Client: My target is a diphthamide synthase domain-containing protein from Bacteroidia: MKAFVSWSSGKDCMHALYHFLKNPENQAVCLLNMSGEGNGQPHSHGISSAMIRKQAARLNIPLLQKTTSRGNYEKNMKEAIARLKSEGVDAGVFGDIYLQEHRTWIERVCGEAGVSAVFPLWDKSTSGLMEQFITERFKTIVVSVRKEKLPKSFLGRLIDNNFLTDIHTFPATDPCGENGEYHTFVFDGPLFVAPILFEKGDITEDDKHWFLDIK

My starting nanobody is: QVQLVESGGGLVQAGGSLRLACIASGRTSSLYTMAWFRQAPGKEREFVAAISLSSGNTYYGESVKGRFTISRDNAKNTVYLQMNRLKPEDTAVYFCAAAVVVVRNPARALAYDFWGQGTQVTVSS

In silico complex, binder last:
Amino acid sequence: MKAFVSWSSGKDCMHALYHFLKNPENQAVCLLNMSGEGNGQPHSHGISSAMIRKQAARLNIPLLQKTTSRGNYEKNMKEAIARLKSEGVDAGVFGDIYLQEHRTWIERVCGEAGVSAVFPLWDKSTSGLMEQFITERFKTIVVSVRKEKLPKSFLGRLIDNNFLTDIHTFPATDPCGENGEYHTFVFDGPLFVAPILFEKGDITEDDKHWFLDIK
Amino acid sequence: QVQLVESGGGLVQAGGSLRLACIASGRTSSLYTMAWFRQAPGKEREFVAAISLSSGNTYYGESVKGRFTISRDNAKNTVYLQMNRLKPEDTAVYFCAAAVVVVRNPARALAYDFWGQGTQVTVSS
């Protein structure tokens, strides 16, 4: 199966890619990054296009970045998928875990663009996925935290066993952050040809989130 | 679950040869890359050789290229390291490793899911 992977630079898309590649007949031929400008957009993670390009280079997988605005997201995504389909792509891989509205939207958009949608993480235990991701040796940093879901002290933390222990003390917060409780950047792991070197920058915020700049 | 057991280590004089074996057991159908690493006392673990179980492609560290050969016997789930023209600098514990994906950089220990306990190779002058 030749697929693009929906790409945000975070742990869930990385974990979905890893599971997809466990079958050697599967090929991840492109990372598709839909970067937006809108406040409150699901893809506003604070990670620069340059950092995402560094990540794709360390994975040795081609990157297609599409800059979108509010209102053009679906159109631009379908155009990107149509281009990839013309190059032999049969499917898209998505890191979604349990939000049915997201899955329904993705399946419709992919179906209209003539590709199938694959969800390697779907309906799995989120605590189990976190344990698995850590055991699989991915090195990951928290780059955004939702103020009402987690303390600011979670910002800049590495995803390790201590992180998992601590996040379980917040029972209203999903351990994988599927509801936007936090977002991550993966900088090393089994799929990387070399680590990403980066520096922590300034902490910024909006009315709902804290962000850690990385460069 | 996979277990890896190394054998064939020992004491050999410089210029000599040894053949290491790594026997994989358990869910070996999930394995796509196997490799040898080594670690000398006080040094970091060093990549020695790898083989793709799907393509048969082989990879070697620069310090062993031309002297060592990695091969496999799929019928027995065994990978071999033939070590020729051994030098005192080859003295180390040799570890077998295996990965559940086709590995992008075979020299990175981070890529491997399973490890053996190691076998000692000692090369004397």

Where does it sit?

Consultant: Numbering sequentially along each chain, it covers a target helix bearing Tyr18, Leu21 and Lys22, nearby Pro24 and Arg137, and the stretch from Asp188 to Ala194. The binder's CDR3 loop supplies most contacts, including salt bridges from Arg108 to target Asp188 and from Asp113 to target Arg137. All structures and binding effects here are computed and would need confirming by experiment.

Client: In the first round, do M34V and V102Q improve affinity?

Consultant: Yes, predicted affinity improves, and this becomes the parent, the design we build on. Neither position steadily touches the target before or after, so contacts don't explain the gain.

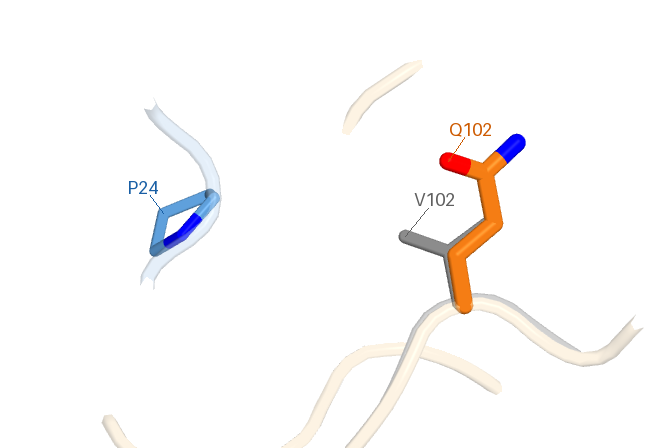
V102Q near target Pro24, with the old side chain gray, the new one orange and the target blue. Dashes in these pictures mark polar contacts in a single prediction; some don't hold up in repeat predictions, and the text doesn't count them.

Client: Do Y32W and A111E make the binder stickier?

Consultant: No, far less sticky in the model, with no reliable pose. In the parent, Tyr32 of CDR1 hydrogen-bonds to the target's Lys22 backbone and rests against Pro24, while Ala111 grazes target Arg137 and Pro190. Either larger replacement might crowd the interface.

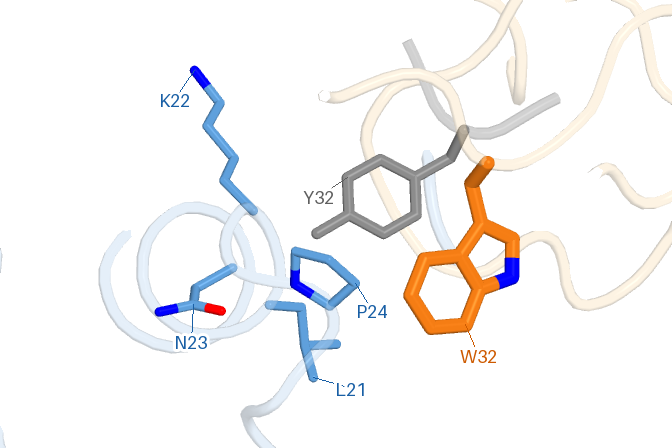
Y32W beside target Lys22 and Pro24.

Client: Is R104K with R108Q a gain or a loss?

Consultant: A large predicted loss, without a dependable pose. The parent's Arg104 contacts target Leu59 and Leu191. Lysine keeps that position's charge, whereas glutamine cannot reproduce Arg108's salt bridge, so I suspect R108Q, though neither is tested alone.

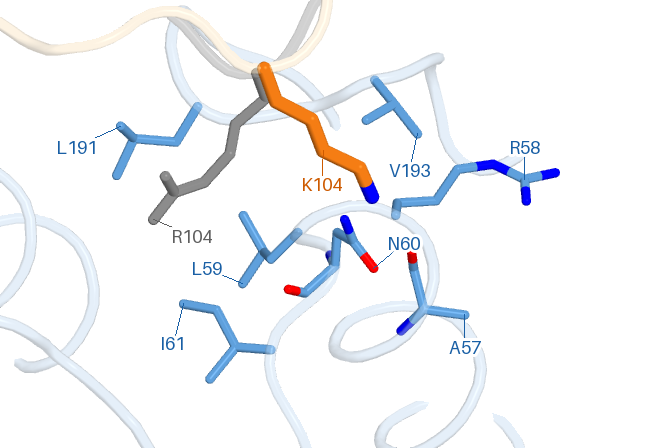
R104K laid onto the parent's pose, near target Leu59 and Leu191.

Client: Do L110E and Y112S improve affinity?

Consultant: No, computed affinity falls steeply, and no clear binding mode emerges. The parent's Leu110 lies against target Arg137 and Gly189, while Tyr112 brushes Arg137. Glutamate puts a negative charge near target Asp188, which may repel it, but losing the aromatic ring could also matter.

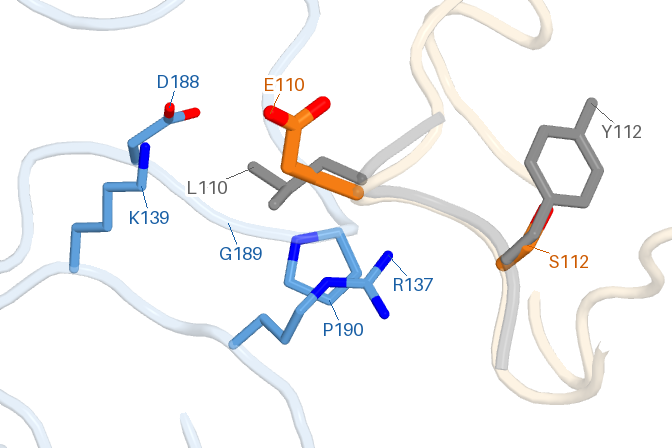
L110E and Y112S near target Arg137, Asp188 and Gly189.

Client: Is it stickier with Y32E and R108P?

Consultant: No, it is predicted to be much less sticky, and its placement is uncertain. Glutamate removes the ring lying against target Pro24, and proline has neither the reach nor the charge to pair with target Asp188. Either could be responsible.

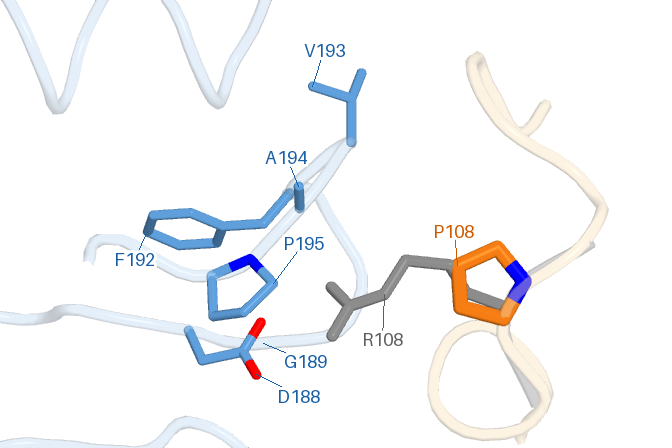
R108P laid onto the parent's pose, near target Asp188 and Phe192.

Client: Are R108H and L110M a gain or a loss?

Consultant: A large modelled loss. Met110 keeps leucine's contacts. His108 hydrogen-bonds to target Asp188, but gives up the salt bridge and the bond to the target's Phe192 backbone. The shorter, mostly neutral histidine is the likelier cause.

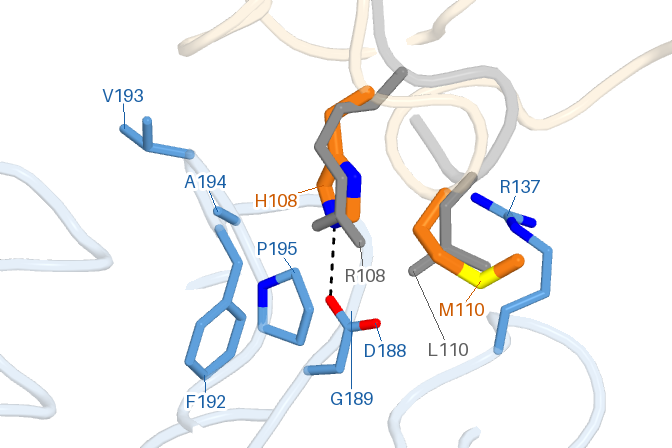
R108H and L110M beside target Arg137, Asp188 and Phe192.

Client: Does Y32N improve affinity?

Consultant: Yes, predicted affinity improves, giving a new parent. Asn32 keeps the bond to the target's Lys22 backbone and the contact with Pro24, though it stops packing against Lys22. Binder Ser54 now meets target Pro24, and binder Arg104 reaches target Ile61. The smaller side chain may let the loops settle closer.

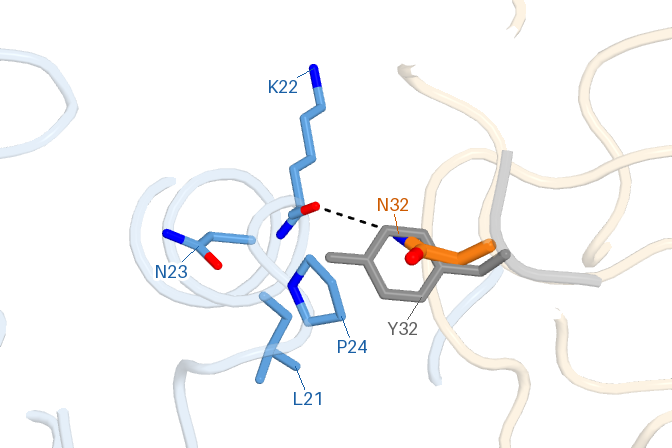
Y32N beside target Lys22 and Pro24.

Client: Do V103I and L110I make it stickier?

Consultant: No, about equally sticky by prediction, so the parent stays. Ile110 does what leucine does, and Ile103 only skims target Pro190. Binder Gln102 gains hydrogen bonds to the target's Leu21 backbone, but Asn32 and Val100 lose packing against target Pro24 and Lys22 respectively. These shifts may cancel.

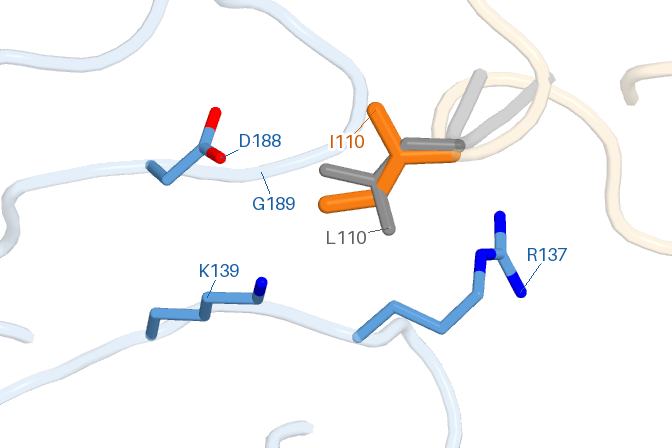
L110I beside target Arg137 and Gly189.

Client: Are N32R, S52N and R104N together a gain or a loss?

Consultant: Seemingly a wash in the model, and they are not kept. Arg32 still touches target Pro24 but loses the bond to Lys22. Asn104 trades packing for hydrogen bonds to the backbone of target Leu59 and Leu191, perhaps compensating. Position 52 makes no lasting contact either way.

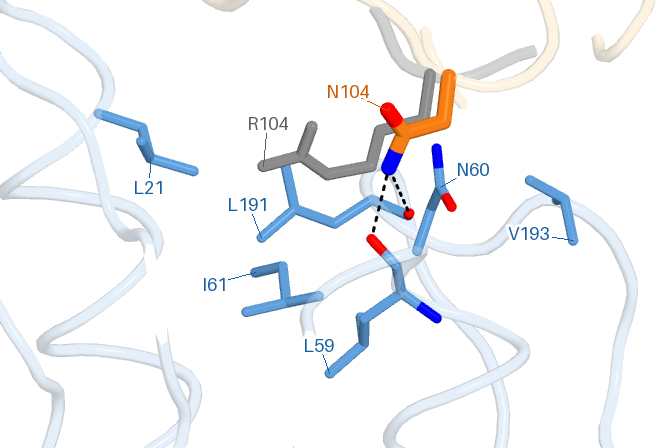
R104N near target Leu59, Ile61 and Leu191.

Client: Does affinity improve with V100W, A111Y and D113E?

Consultant: No, predicted affinity drops sharply, leaving no trustworthy pose. The parent's Val100 fits against target Tyr18 and Lys22, and its Asp113 bonds to target Tyr18 and Arg137. Two bulky rings may not fit, and glutamate's extra carbon could misplace the charge. The effects can't be separated.

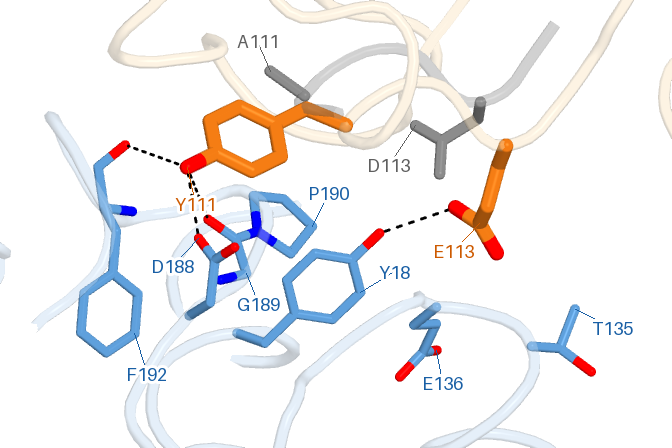
A111Y and D113E near target Tyr18 and Pro190.

Client: Do S54T and L110P make it stickier?

Consultant: No, far less sticky, as computed. Thr54 still meets target Pro24. Pro110 retains the backbone hydrogen bond to target Arg137 but loses the packing against Arg137 and Gly189, which plausibly needs a longer side chain. Binder Asn32 also loses its hold on target Lys22 and Pro24.

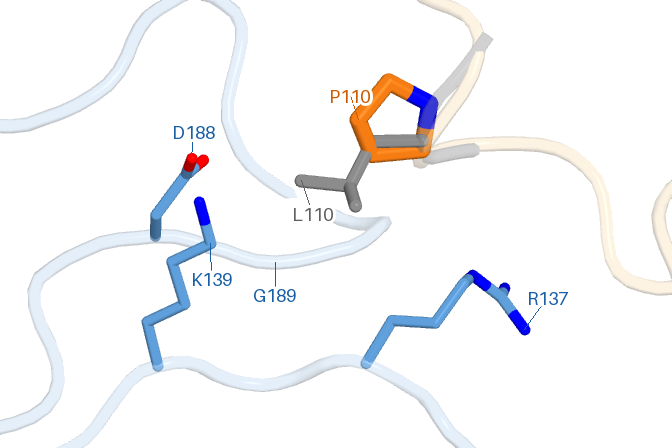
L110P near target Arg137 and Gly189.

Client: Is A111I a gain or a loss?

Consultant: A large predicted loss. Isoleucine presses against target Pro190, which alanine only grazes, but binder Asn32, Val101 and Arg104 lose contact with target Pro24, Leu21 and Ile61 respectively. I infer that bulk here levers the binder out of position.

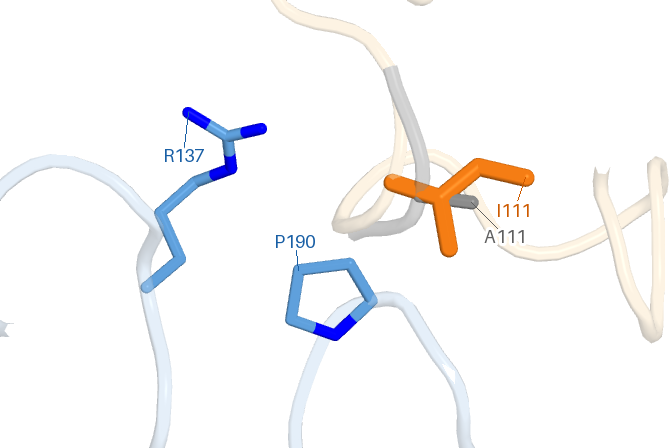
A111I beside target Arg137 and Pro190.

Client: Do R104P, A109P and L110I improve affinity?

Consultant: Yes, modelled affinity improves, and all three enter the parent. Pro104 keeps target Leu191 and exchanges Ile61 for Val193, a hydrophobic pairing that suits its ring. Position 109 stays off the target, and Ile110 preserves leucine's contacts. The prolines may stiffen CDR3 in a useful shape, but no single mutation can take the credit.

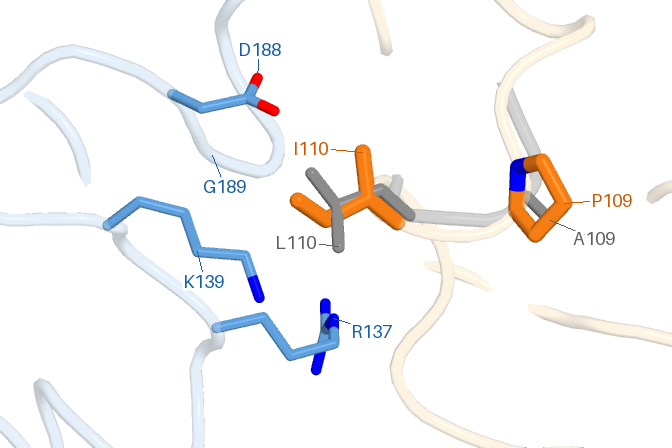
L110I and A109P near target Arg137 and Gly189.

Client: Does Y112T make it stickier?

Consultant: No, less sticky in the prediction. In this parent, Tyr112 hydrogen-bonds through its backbone to target Arg137. Threonine keeps that bond, but binder Ile110 stops packing against Arg137, so the ring may help support its neighbours.

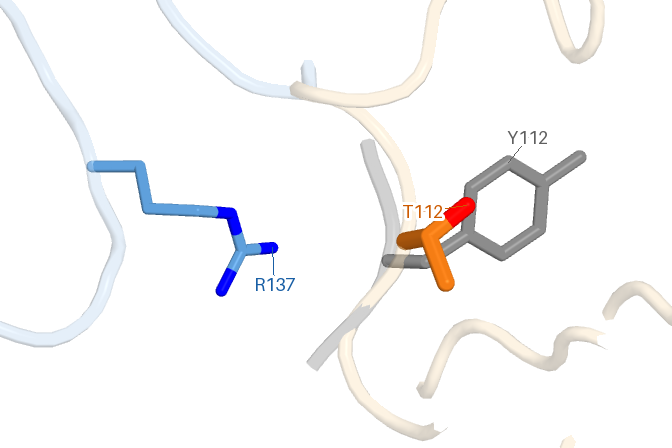
Y112T beside target Arg137.

Client: Are S54A, N105R and Y112F a gain or a loss?

Consultant: Seemingly neither, by the model, so the parent stands. Ala54 still contacts target Pro24. Arg105 loses asparagine's bond to the target's Val193 backbone, and Phe112 loses the bond to target Arg137. New packing of binder Arg108 against target Val193, and binder Ala111 against target Pro190, may offset that.

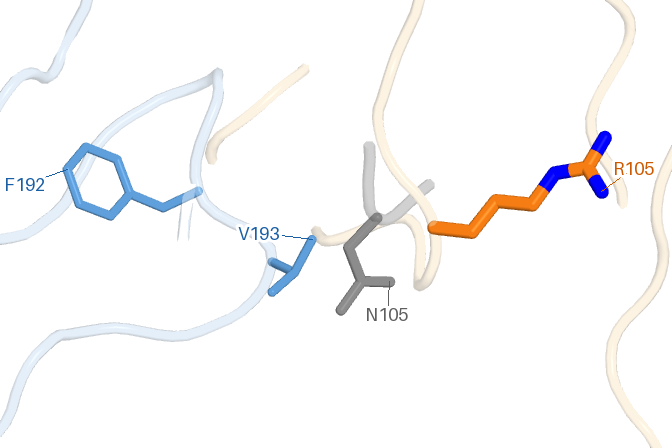
N105R near target Phe192 and Val193.

Client: Does R108K improve affinity?

Consultant: No, predicted affinity drops. Lysine keeps the salt bridge to target Asp188 and the bond to the Phe192 backbone, but loses contact with Ala194. Charge alone seems insufficient; arginine's broad, flat tip probably fills this spot better.

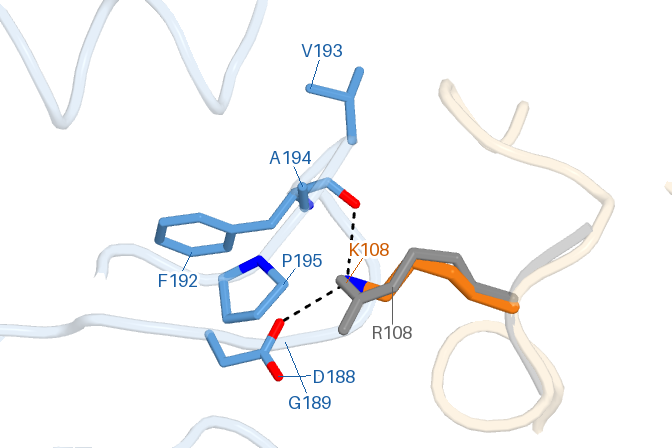
R108K near target Asp188, Phe192 and Ala194.

Client: Is it stickier with N105G, R108N and Y112F?

Consultant: No, much less sticky in the model. Gly105 lets go of target Val193, Asn108 scarcely reaches target Asp188 and Phe192, and Phe112 loses the bond to target Arg137. Since Y112F also appears in a neutral variant, the other two mutations are the stronger suspects.

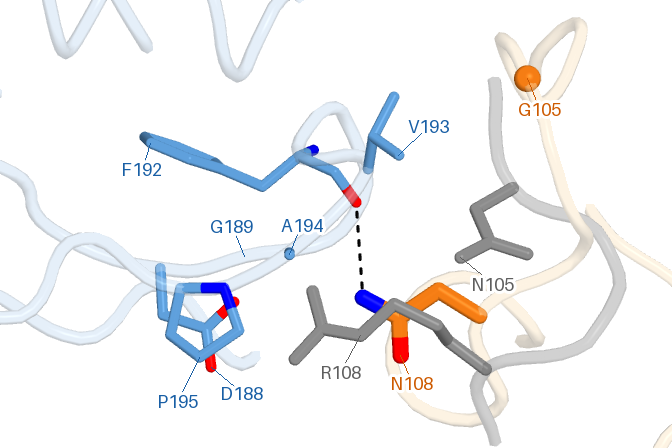
R108N and N105G near target Asp188, Phe192 and Val193.

Client: Is Y112D a gain or a loss?

Consultant: A large computed loss. The backbone bond to target Arg137 disappears, and Asp112 merely brushes target Glu136. Repulsion between the two acids may add to the cost of removing the ring.

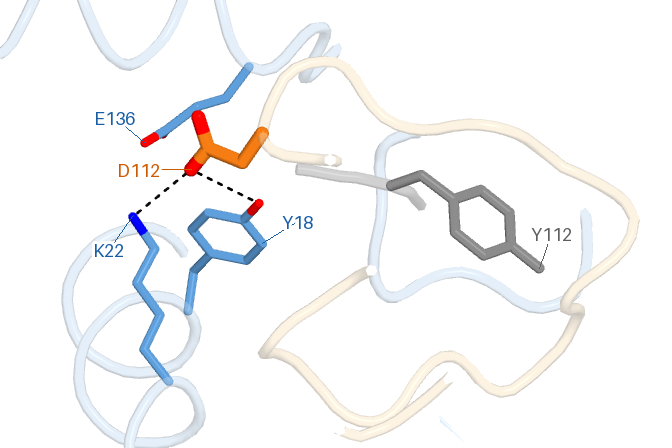
Y112D, with the parent laid onto the new pose, near target Tyr18, Lys22 and Glu136.

Client: Which design is best overall?

Consultant: The one carrying Y32N, M34V, V102Q, R104P, A109P and L110I. It is predicted to bind far better than the start, with a confidently modelled interface: QVQLVESGGGLVQAGGSLRLACIASGRTSSLNTVAWFRQAPGKEREFVAAISLSSGNTYYGESVKGRFTISRDNAKNTVYLQMNRLKPEDTAVYFCAAAVVQVPNPARPIAYDFWGQGTQVTVSS

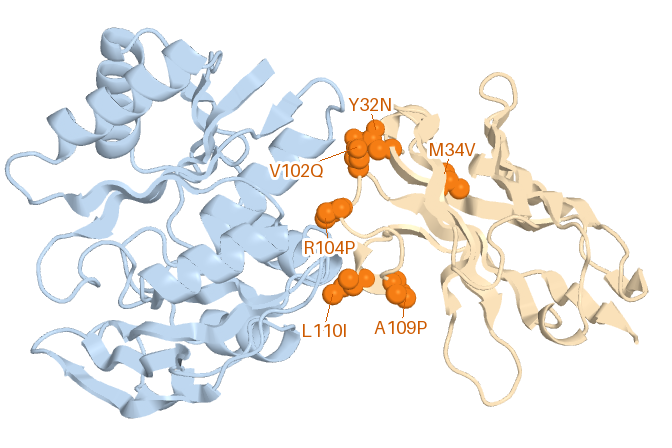
The final complex, with the target pale blue, the binder pale orange and the changed side chains as orange spheres.

Client: What does this target want from a binder?

Consultant: The predictions favor arginine at binder position 108, spanning target Asp188, Phe192 and Ala194; every variant replacing it fares worse, even with lysine. They favor leucine or isoleucine at 110 against target Arg137 and Gly189, a small residue at 111 and an aromatic one at 112. At 32, asparagine beats tyrosine beside target Lys22 and Pro24.

The best design also keeps Val100 and Val101 on the target helix, and Asp113 paired with target Tyr18 and Arg137, though none is probed alone. Positions 104 and 105 look more tolerant, with proline and asparagine serving well beside target Val193. The predictions argue against bulk at 111, aspartate or threonine at 112 and, from combined mutations only, glutamate or proline at 110.